# Refining a nanobody against a Bacillaceae transposase DDE domain protein

The starting design is a nanobody modelled against helices and a strand of a transposase DDE domain-containing protein from Bacillaceae. All structures and effects on binding are computed, not measured.

Target sequence: MKDFPIRFVLTDEAITPSAGLALVGYLLHRTKLDKRVNALRLPTVRREVHISHSDVIRSMIGLLATGKTDFDHIEAYRQDDIFSASMGIQHVPSSPTLRQRLDQLACLPMTETILWEESIRLLIQRHGTAFHRKLPPCPL

Starting nanobody: QVQLQESGGGLVQAGGSLRLSCAVSGINFRLANLYWYRQAPGKQRELVAIILVGNLTIYADSAKGRFTISRDNTKNTVYLQMDNLKPEDTAVYYCNADYFGTEYWGQGTQVTVSS

This is the structural model for those sequences.
């Protein structure tokens, strides 16, 4: 099957506020983001396998998708099972961890390249239709 | 252990209806994304419907307008209501759960639609 044409249908079913996050997490799952960012090697971060690079990036994307711009707002989501499940995050980082890891990743040239290419992958899967509420190409 | 058990399949005449059920145990059901797939003899397994965390539903074109996926988090059960069944809907139907990146599969239930 060349593609899987999916159409969203308006229904009377109750849709929770987390439905938008679950769609974002699902779309990210259809990219190679996790594999590519988790393969990145940081000189100063070894043996820290508890919170993956993909969990950090997905946490930041989820934070932005809920309209929060301060890293400290991630603390409210650390015990939120729906946030974690919707975004496909195994371990939501603390605010200091989120901030530190994003700064470290931003210093690697490949981080921006990976984020850019996976964003394009999402657009190609949607047959070139522009994403209505596309996030900035690299807010990190 | 995680278990997915499909039920509700059977033989039905064209134009009829069936409701498939999939009972899920061993995970926190409300945190899972749930899927129905089907596989007709000699064909590749194909996605039929998705219900995500938060109750967003997505359908394949072949299912749209005739099939409805739903979930009951109090019974840990996902459903597929199939209406206006056609002979081409004949297949083994599989329940699938994605729980934090790990997929779990049921053994499948046969649906046979006679002309």
């Amino acid at each position: 099957m060349k593609d899987f044409p999916i159409r969203f249908v308006l229904t009377d079913e109750a849709i929770t506020p987390s439905a938008g996050l679950a769609l974002v997490g699902y779309l990210l799952h259809r990219t190679k983001l996790d594999k590519r960012v988790n393969a990145l090697r940081l000189p100063t971060v070894r043996r820290e396998v508890h919170i993956s690079h993909s969990d950090v990036i997905r946490s930041m994307i989820g934070l932005l998708a809920t309209g929060k711009t301060d890293f400290d707002h991630i603390e409210a989501y650390r015990q939120d099972d729906i946030f974690s499940a919707s975004m496909g995050i195994q371990h939501v980082p603390s605010s200091p961890t989120l901030r530190q890891r994003l700064d470290q990743l931003a210093c690697l040239p490949m981080t921006e390249t990976i984020l850019w290419e996976e964003s394009i992958r999402l657009l190609i899967q949607r047959h070139g239709t522009a994403f209505h509420r596309k996030l900035p190409p690299c807010p990190l | 252990q995680v278990q997915l058990q499909e039920s509700g399949g059977g033989l039905v005449q064209a134009g009829g209806s069936l409701r498939l059920s999939c009972a899920v145990s061993g995970i926190n059901f409300r945190l899972a994304n749930l899927y129905w797939y089907r596989q007709a003899p000699g064909k590749q397994r194909e996605l039929v419907a998705i219900i995500l965390v938060g109750n967003l539903t997505i359908y394949a074109d072949s299912a749209k307008g005739r099939f409805t996926i739903s979930r009951d988090n109090t019974k840990n059960t996902v459903y597929l209501q199939m209406d206006n069944l056609k002979p081409e809907d004949t297949a083994v139907y599989y329940c699938n759960a994605d729980y934090f990146g790990t997929e779990y599969w049921g053994q499948g239930t046969q649906v046979t639609v006679s002309s």

Numbering is sequential along each chain rather than by an antibody scheme. CDR2 provides much of the hydrophobic interface: its Ile50, Leu52 and Leu56 cover target Ala22, Leu23 and Tyr26, while its Ile58 lies against the strand. In CDR1, Leu31 rests on a target helix and Arg30 forms a salt bridge with target Asp81. Phe100 of CDR3 meets target Ser84, Ala85 and Ile89.

## 1. L52W and I58R

With L52W and I58R in CDR2, predicted affinity decreases sharply. Originally, Leu52 contacts target Ala22 and Tyr26, and Ile58 contacts target Ile6 and Phe8. The variant cannot be placed reliably. Tryptophan may be too bulky, or arginine's charge may be costly on a nonpolar surface. The start remains the running best.

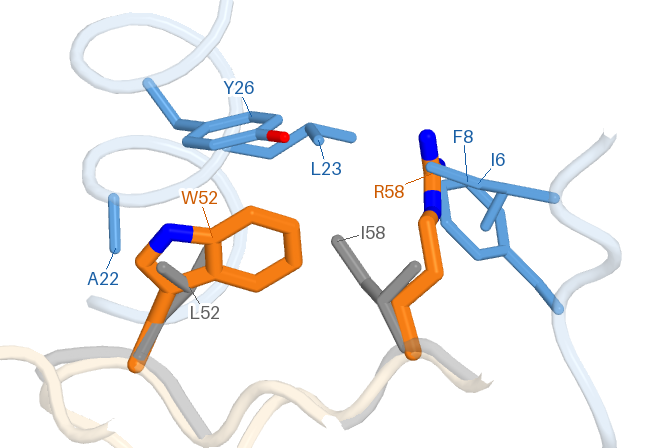
L52W and I58R laid onto the earlier pose, with old side chains gray, new ones orange, and target Ile6, Phe8, Ala22, Leu23 and Tyr26 blue. Only one of the repeated predictions is pictured each time, with dashes for its possible hydrogen bonds; the text counts only contacts that most of the models share.

## 2. L31V

The single CDR1 substitution L31V gives a much poorer predicted binder and is dropped. Leu31 lies against target Asp81, Ile82 and Ala85, whereas the valine design has no dependable pose. Valine is shorter and branches nearer the backbone, so this site probably needs leucine's reach and shape as well as its hydrophobicity.

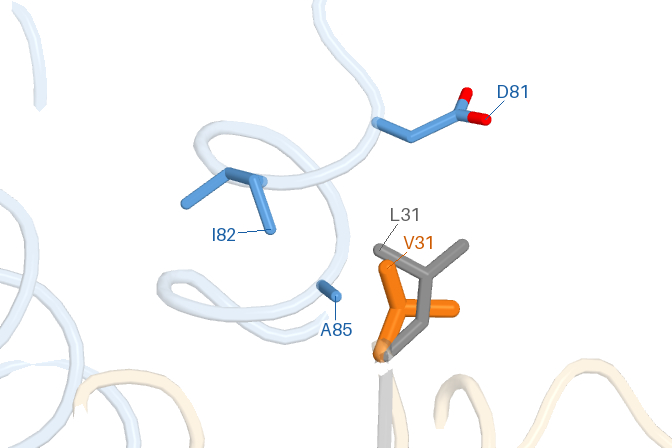
L31V beside target Asp81, Ile82 and Ala85.

## 3. R30S, L31I and N55S

Combining R30S, L31I and N55S scores far below the start, which is retained. Serine cannot reproduce binder Arg30's salt bridge to target Asp81, and isoleucine, like valine, puts a β-branch at position 31. Asn55 only grazes target Glu13 and Ala14. The CDR1 changes are plausible causes, but no trustworthy pose emerges and none of the three is isolated.

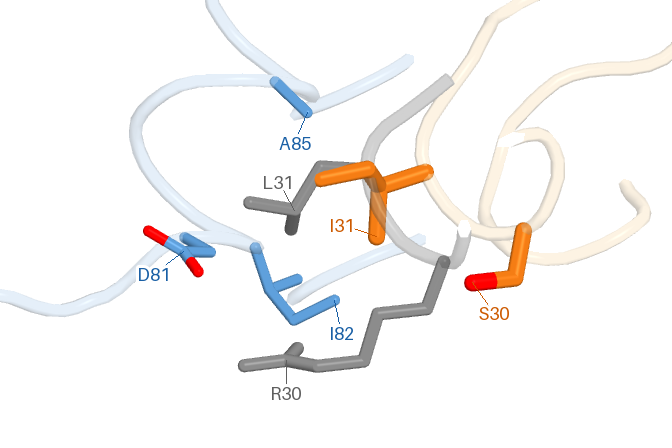
R30S and L31I with target Asp81, Ile82 and Ala85.

## 4. V53I and E103D

V53I in CDR2 and E103D in CDR3 leave predicted affinity about unchanged. Ile53 keeps valine's contact with target Ile82 and adds Ala85. Asp103 brushes target His29, where Glu103 had no steady partner. Elsewhere, binder Leu52 gains target Leu23, but the salt bridge to target Asp81 and the contact with target Ile89 disappear. Gains and losses may cancel, and the design is not carried forward.

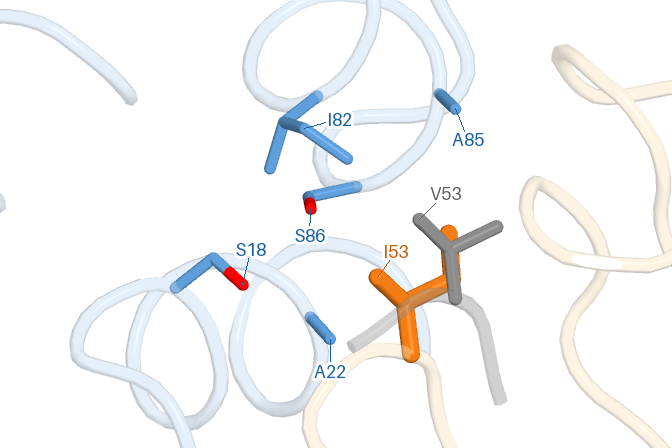
V53I among target Ser18, Ala22, Ile82, Ala85 and Ser86.

## 5. L52I and F100Y

Together, L52I and F100Y are predicted to diminish binding greatly, so neither is kept. Isoleucine changes the branching of the side chain facing target Ala22 and Tyr26, while tyrosine adds a hydroxyl to the ring on target Ser84, Ala85 and Ile89. Without a reliable pose, contacts cannot show which is responsible.

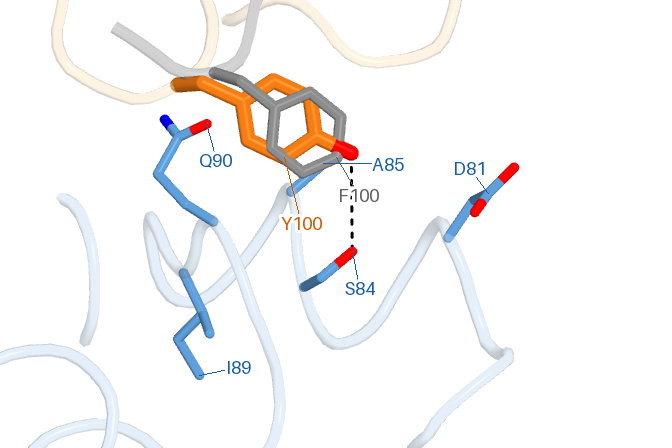
F100Y near target Asp81, Ser84, Ala85, Ile89 and Gln90.

## 6. V53I and D98E

When V53I is paired with D98E, predicted affinity increases. In CDR3, Asp98 hardly reaches target His29, but glutamate, one methylene longer, lies against it and forms a hydrogen bond. Binder Glu103 also bonds to that histidine. Ile53 contacts target Ala85 in place of Ile82, and binder Leu52 gains target Leu23, although the salt bridge to target Asp81 is lost.

Design 4 also contains V53I, so the comparison suggests that glutamate's reach matters, though E103D complicates that inference. This design becomes the running best.

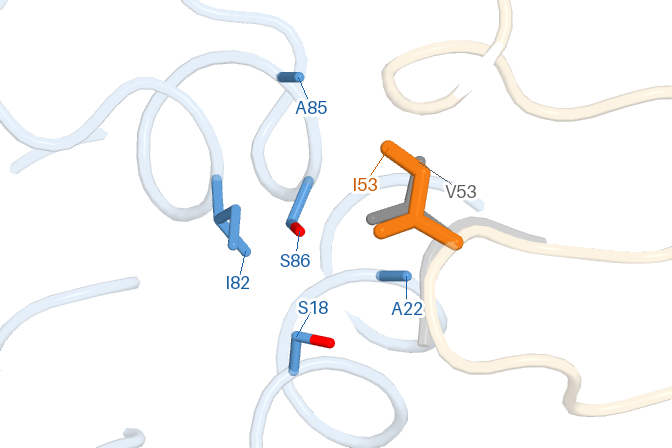
V53I with target Ser18, Ala22, Ile82, Ala85 and Ser86.

## 7. Y35F, L52A and G54D

The design carrying Y35F, L52A and G54D scores far below the running best and is discarded. Beforehand, Tyr35 and Leu52 both lean on target Tyr26, and Gly54 sits lightly by target Thr16, Ser18 and Ala19. The variant adopts a different pose, with Phe35 on target Ser94, Ala52 on target Pro96, and Asp54 in a salt bridge with target Arg99. Losing leucine's bulk or crowding the glycine site may destabilize the earlier arrangement.

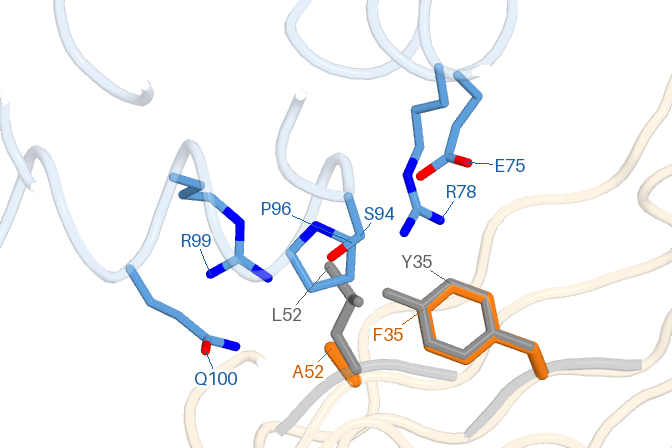
Y35F and L52A, with the old binder laid onto the new pose, near target Ser94, Pro96 and Arg99.

## 8. G101L

G101L in CDR3 is predicted to boost binding. Glycine merely skims target His29 and Gly88, whereas leucine settles against both and reaches target Arg58. The added side chain probably fills vacant space at the interface. Binder Arg30 regains its salt bridge to target Asp81, while binder Glu103 releases target His29. Leu101 joins the running best.

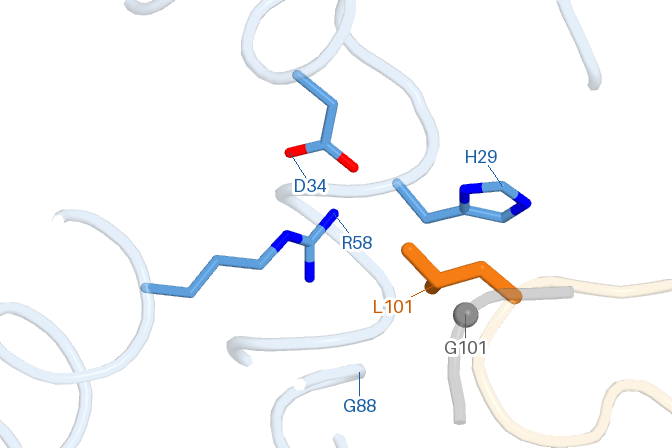
G101L among target His29, Asp34, Arg58 and Gly88.

## 9. N55G

With N55G in CDR2, the design scores about level with the running best. Asn55 has only a glancing contact with target Ala14, and glycine has no steady one. A backbone hydrogen bond to target Thr16 and a contact with target Val9 also vanish, at little apparent cost. The side chain seems dispensable here, but the substitution is not adopted.

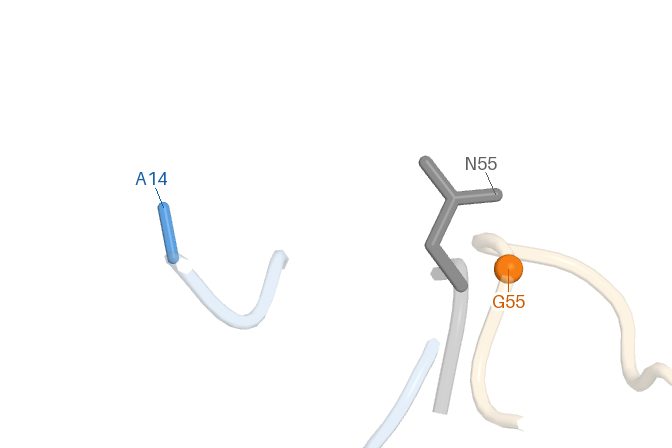
N55G beside target Ala14.

## 10. L101Y

L101Y makes a poorer predicted binder. Tyrosine preserves the contacts with target His29 and Gly88 but loses target Arg58, while binder Leu56 gains target Phe8. A flat ring may fit this site less closely than a branched aliphatic chain. Leu101 stays.

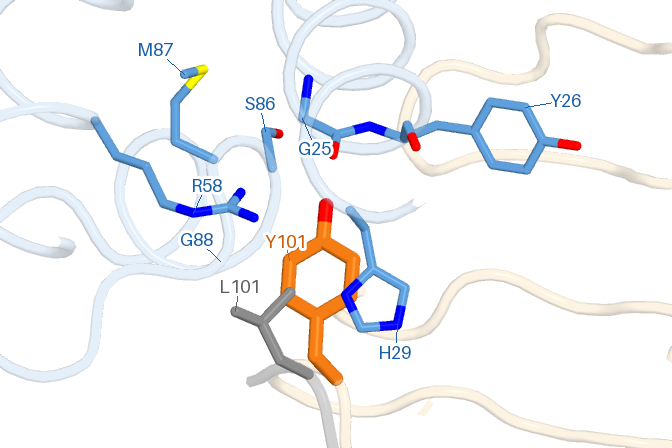
L101Y with target Tyr26, His29, Arg58 and Gly88.

## 11. Y35R and I53L

The pair Y35R and I53L is expected to hurt binding and is set aside. Tyr35 rests against target Tyr26, whereas arginine only grazes that ring and target His29. Leu53 keeps target Ala85 but loses Ile82. Hydrogen bonds to target Thr16 and His29 disappear, as does the contact with target Val9. Either substitution could be loosening the fit.

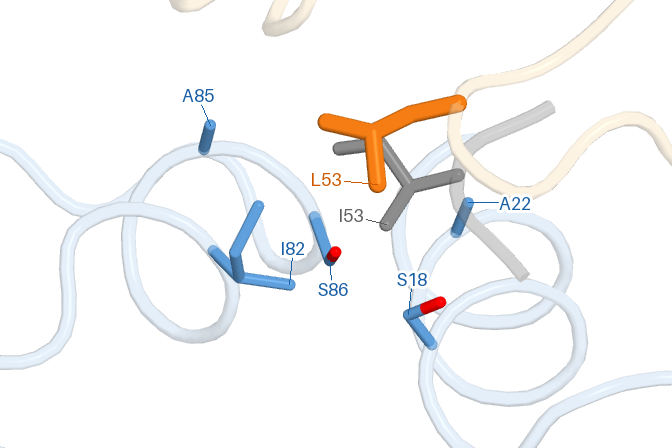
I53L among target Ser18, Ala22, Ile82, Ala85 and Ser86.

## 12. I53V, N55G and E98D

With I53V, N55G and E98D, predicted affinity decreases. Val53 makes only faint contacts where isoleucine sat against target Ile82 and Ala85, and Asp98 loses the hydrogen bond to target His29. The backbone bond to target Thr16 also goes. Since N55G alone changes little, shortening residue 53, residue 98 or both is the likelier cause. The running best stands.

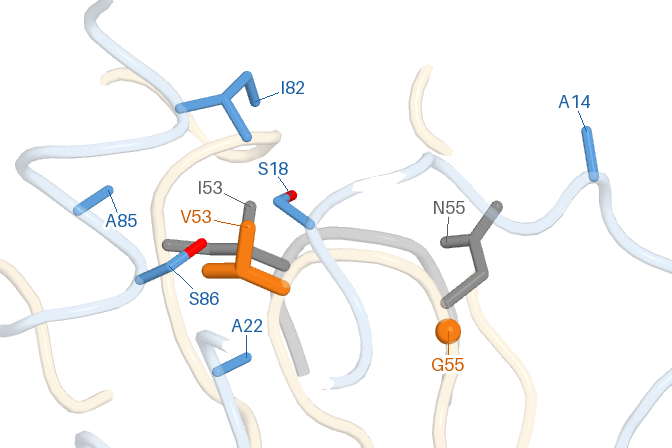
I53V and N55G near target Ala14, Ala22, Ile82 and Ala85.

## 13. I53Y, L56F and L101Q

Introducing I53Y, L56F and L101Q yields a far poorer predicted binder, which is not kept. Aromatic rings replace the aliphatic chains touching target Ile82, Ala85 and Leu23, and a polar amide replaces the leucine on target His29, Arg58 and Gly88. Crowding or lost hydrophobic burial could be responsible, but the pose is too uncertain to tell.

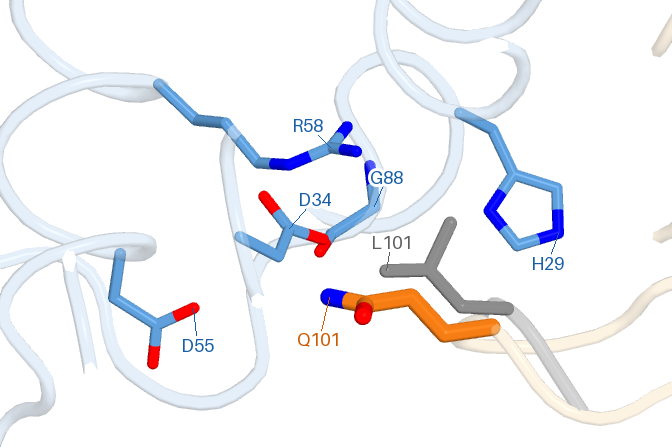
L101Q laid onto the earlier pose, with target His29, Asp34, Asp55, Arg58 and Gly88.

## 14. I58L

I58L in CDR2 makes little difference to predicted affinity and is not retained. In the running best, Ile58 touches target Phe4, while leucine instead meets target Ile6 and Phe8. One hydrophobic contact appears to stand in for another.

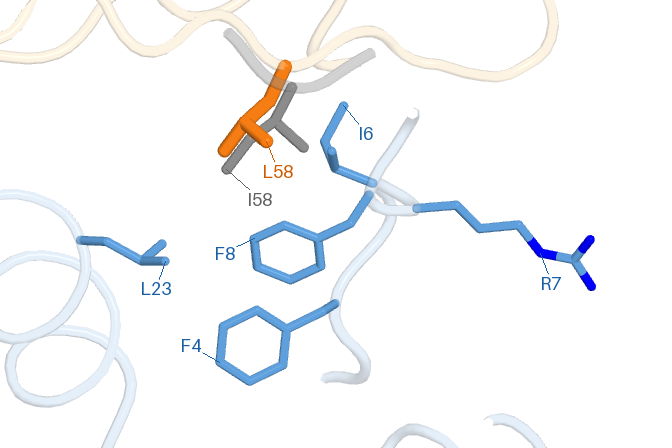
I58L beside target Phe4, Ile6, Arg7, Phe8 and Leu23.

## 15. I58A, F100Y and T102R

The combination of I58A, F100Y and T102R scores above the running best and replaces it. Ala58 contacts target Ile6 and Phe8 rather than Phe4, and binder Leu56 gains target Phe8, perhaps because alanine allows a closer approach. Binder Lys64 loses target Val9. Tyr100 retains phenylalanine's contacts and adds a hydrogen bond to target Ser84. Neither threonine nor arginine at 102 has a steady partner, so contacts explain no effect there.

No single substitution can take the credit. Still, tyrosine's acceptance here suggests that L52I was the main liability in design 5.

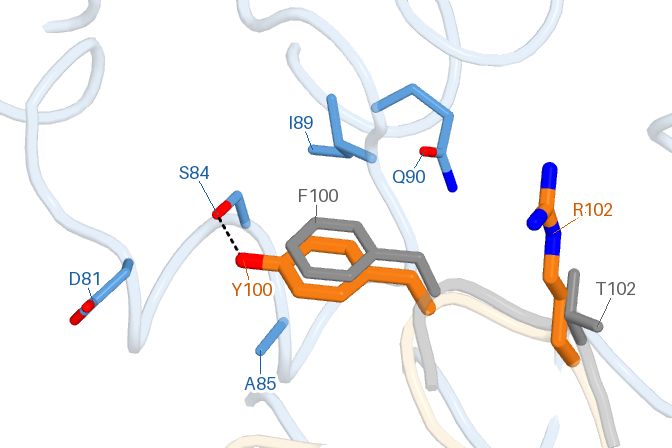
F100Y and T102R with target Asp81, Ser84, Ala85, Ile89 and Gln90.

## The final design

Design 15 is the best overall. It carries V53I, I58A, D98E, F100Y, G101L and T102R, scores far above the start, and has a confidently predicted interface.

Final sequence: QVQLQESGGGLVQAGGSLRLSCAVSGINFRLANLYWYRQAPGKQRELVAIILIGNLTAYADSAKGRFTISRDNTKNTVYLQMDNLKPEDTAVYYCNAEYYLREYWGQGTQVTVSS

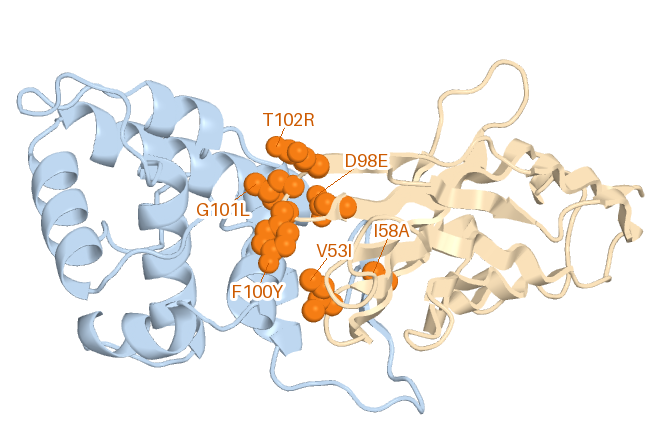
The final complex, with the target pale blue, the binder pale orange and side chains that differ from the start as orange spheres.

## What this target wants from a binder

The predictions favor closely fitted aliphatic side chains on the target's helices: Leu31 on target Asp81, Ile82 and Ala85, Leu52 on target Ala22, Leu23 and Tyr26, and Ile53 on target Ala85. Binder Tyr35, Ile50 and Leu56 extend this surface, while Gly54 bonds through its backbone to target Thr16. Position 58, facing the strand, accepts several nonpolar sizes.

In CDR3, they favor Glu98, long enough to bond with target His29 and pair with target Arg30, an aromatic ring at 100 against target Ser84, Ala85 and Ile89, and leucine at 101 against target His29, Arg58 and Gly88.

The clearest things to avoid are valine at binder position 31 and glycine or tyrosine at 101. Combined substitutions argue more tentatively against reshaping Leu52, placing aromatics at 53 or 56, and introducing charge at 35, 54 or 58.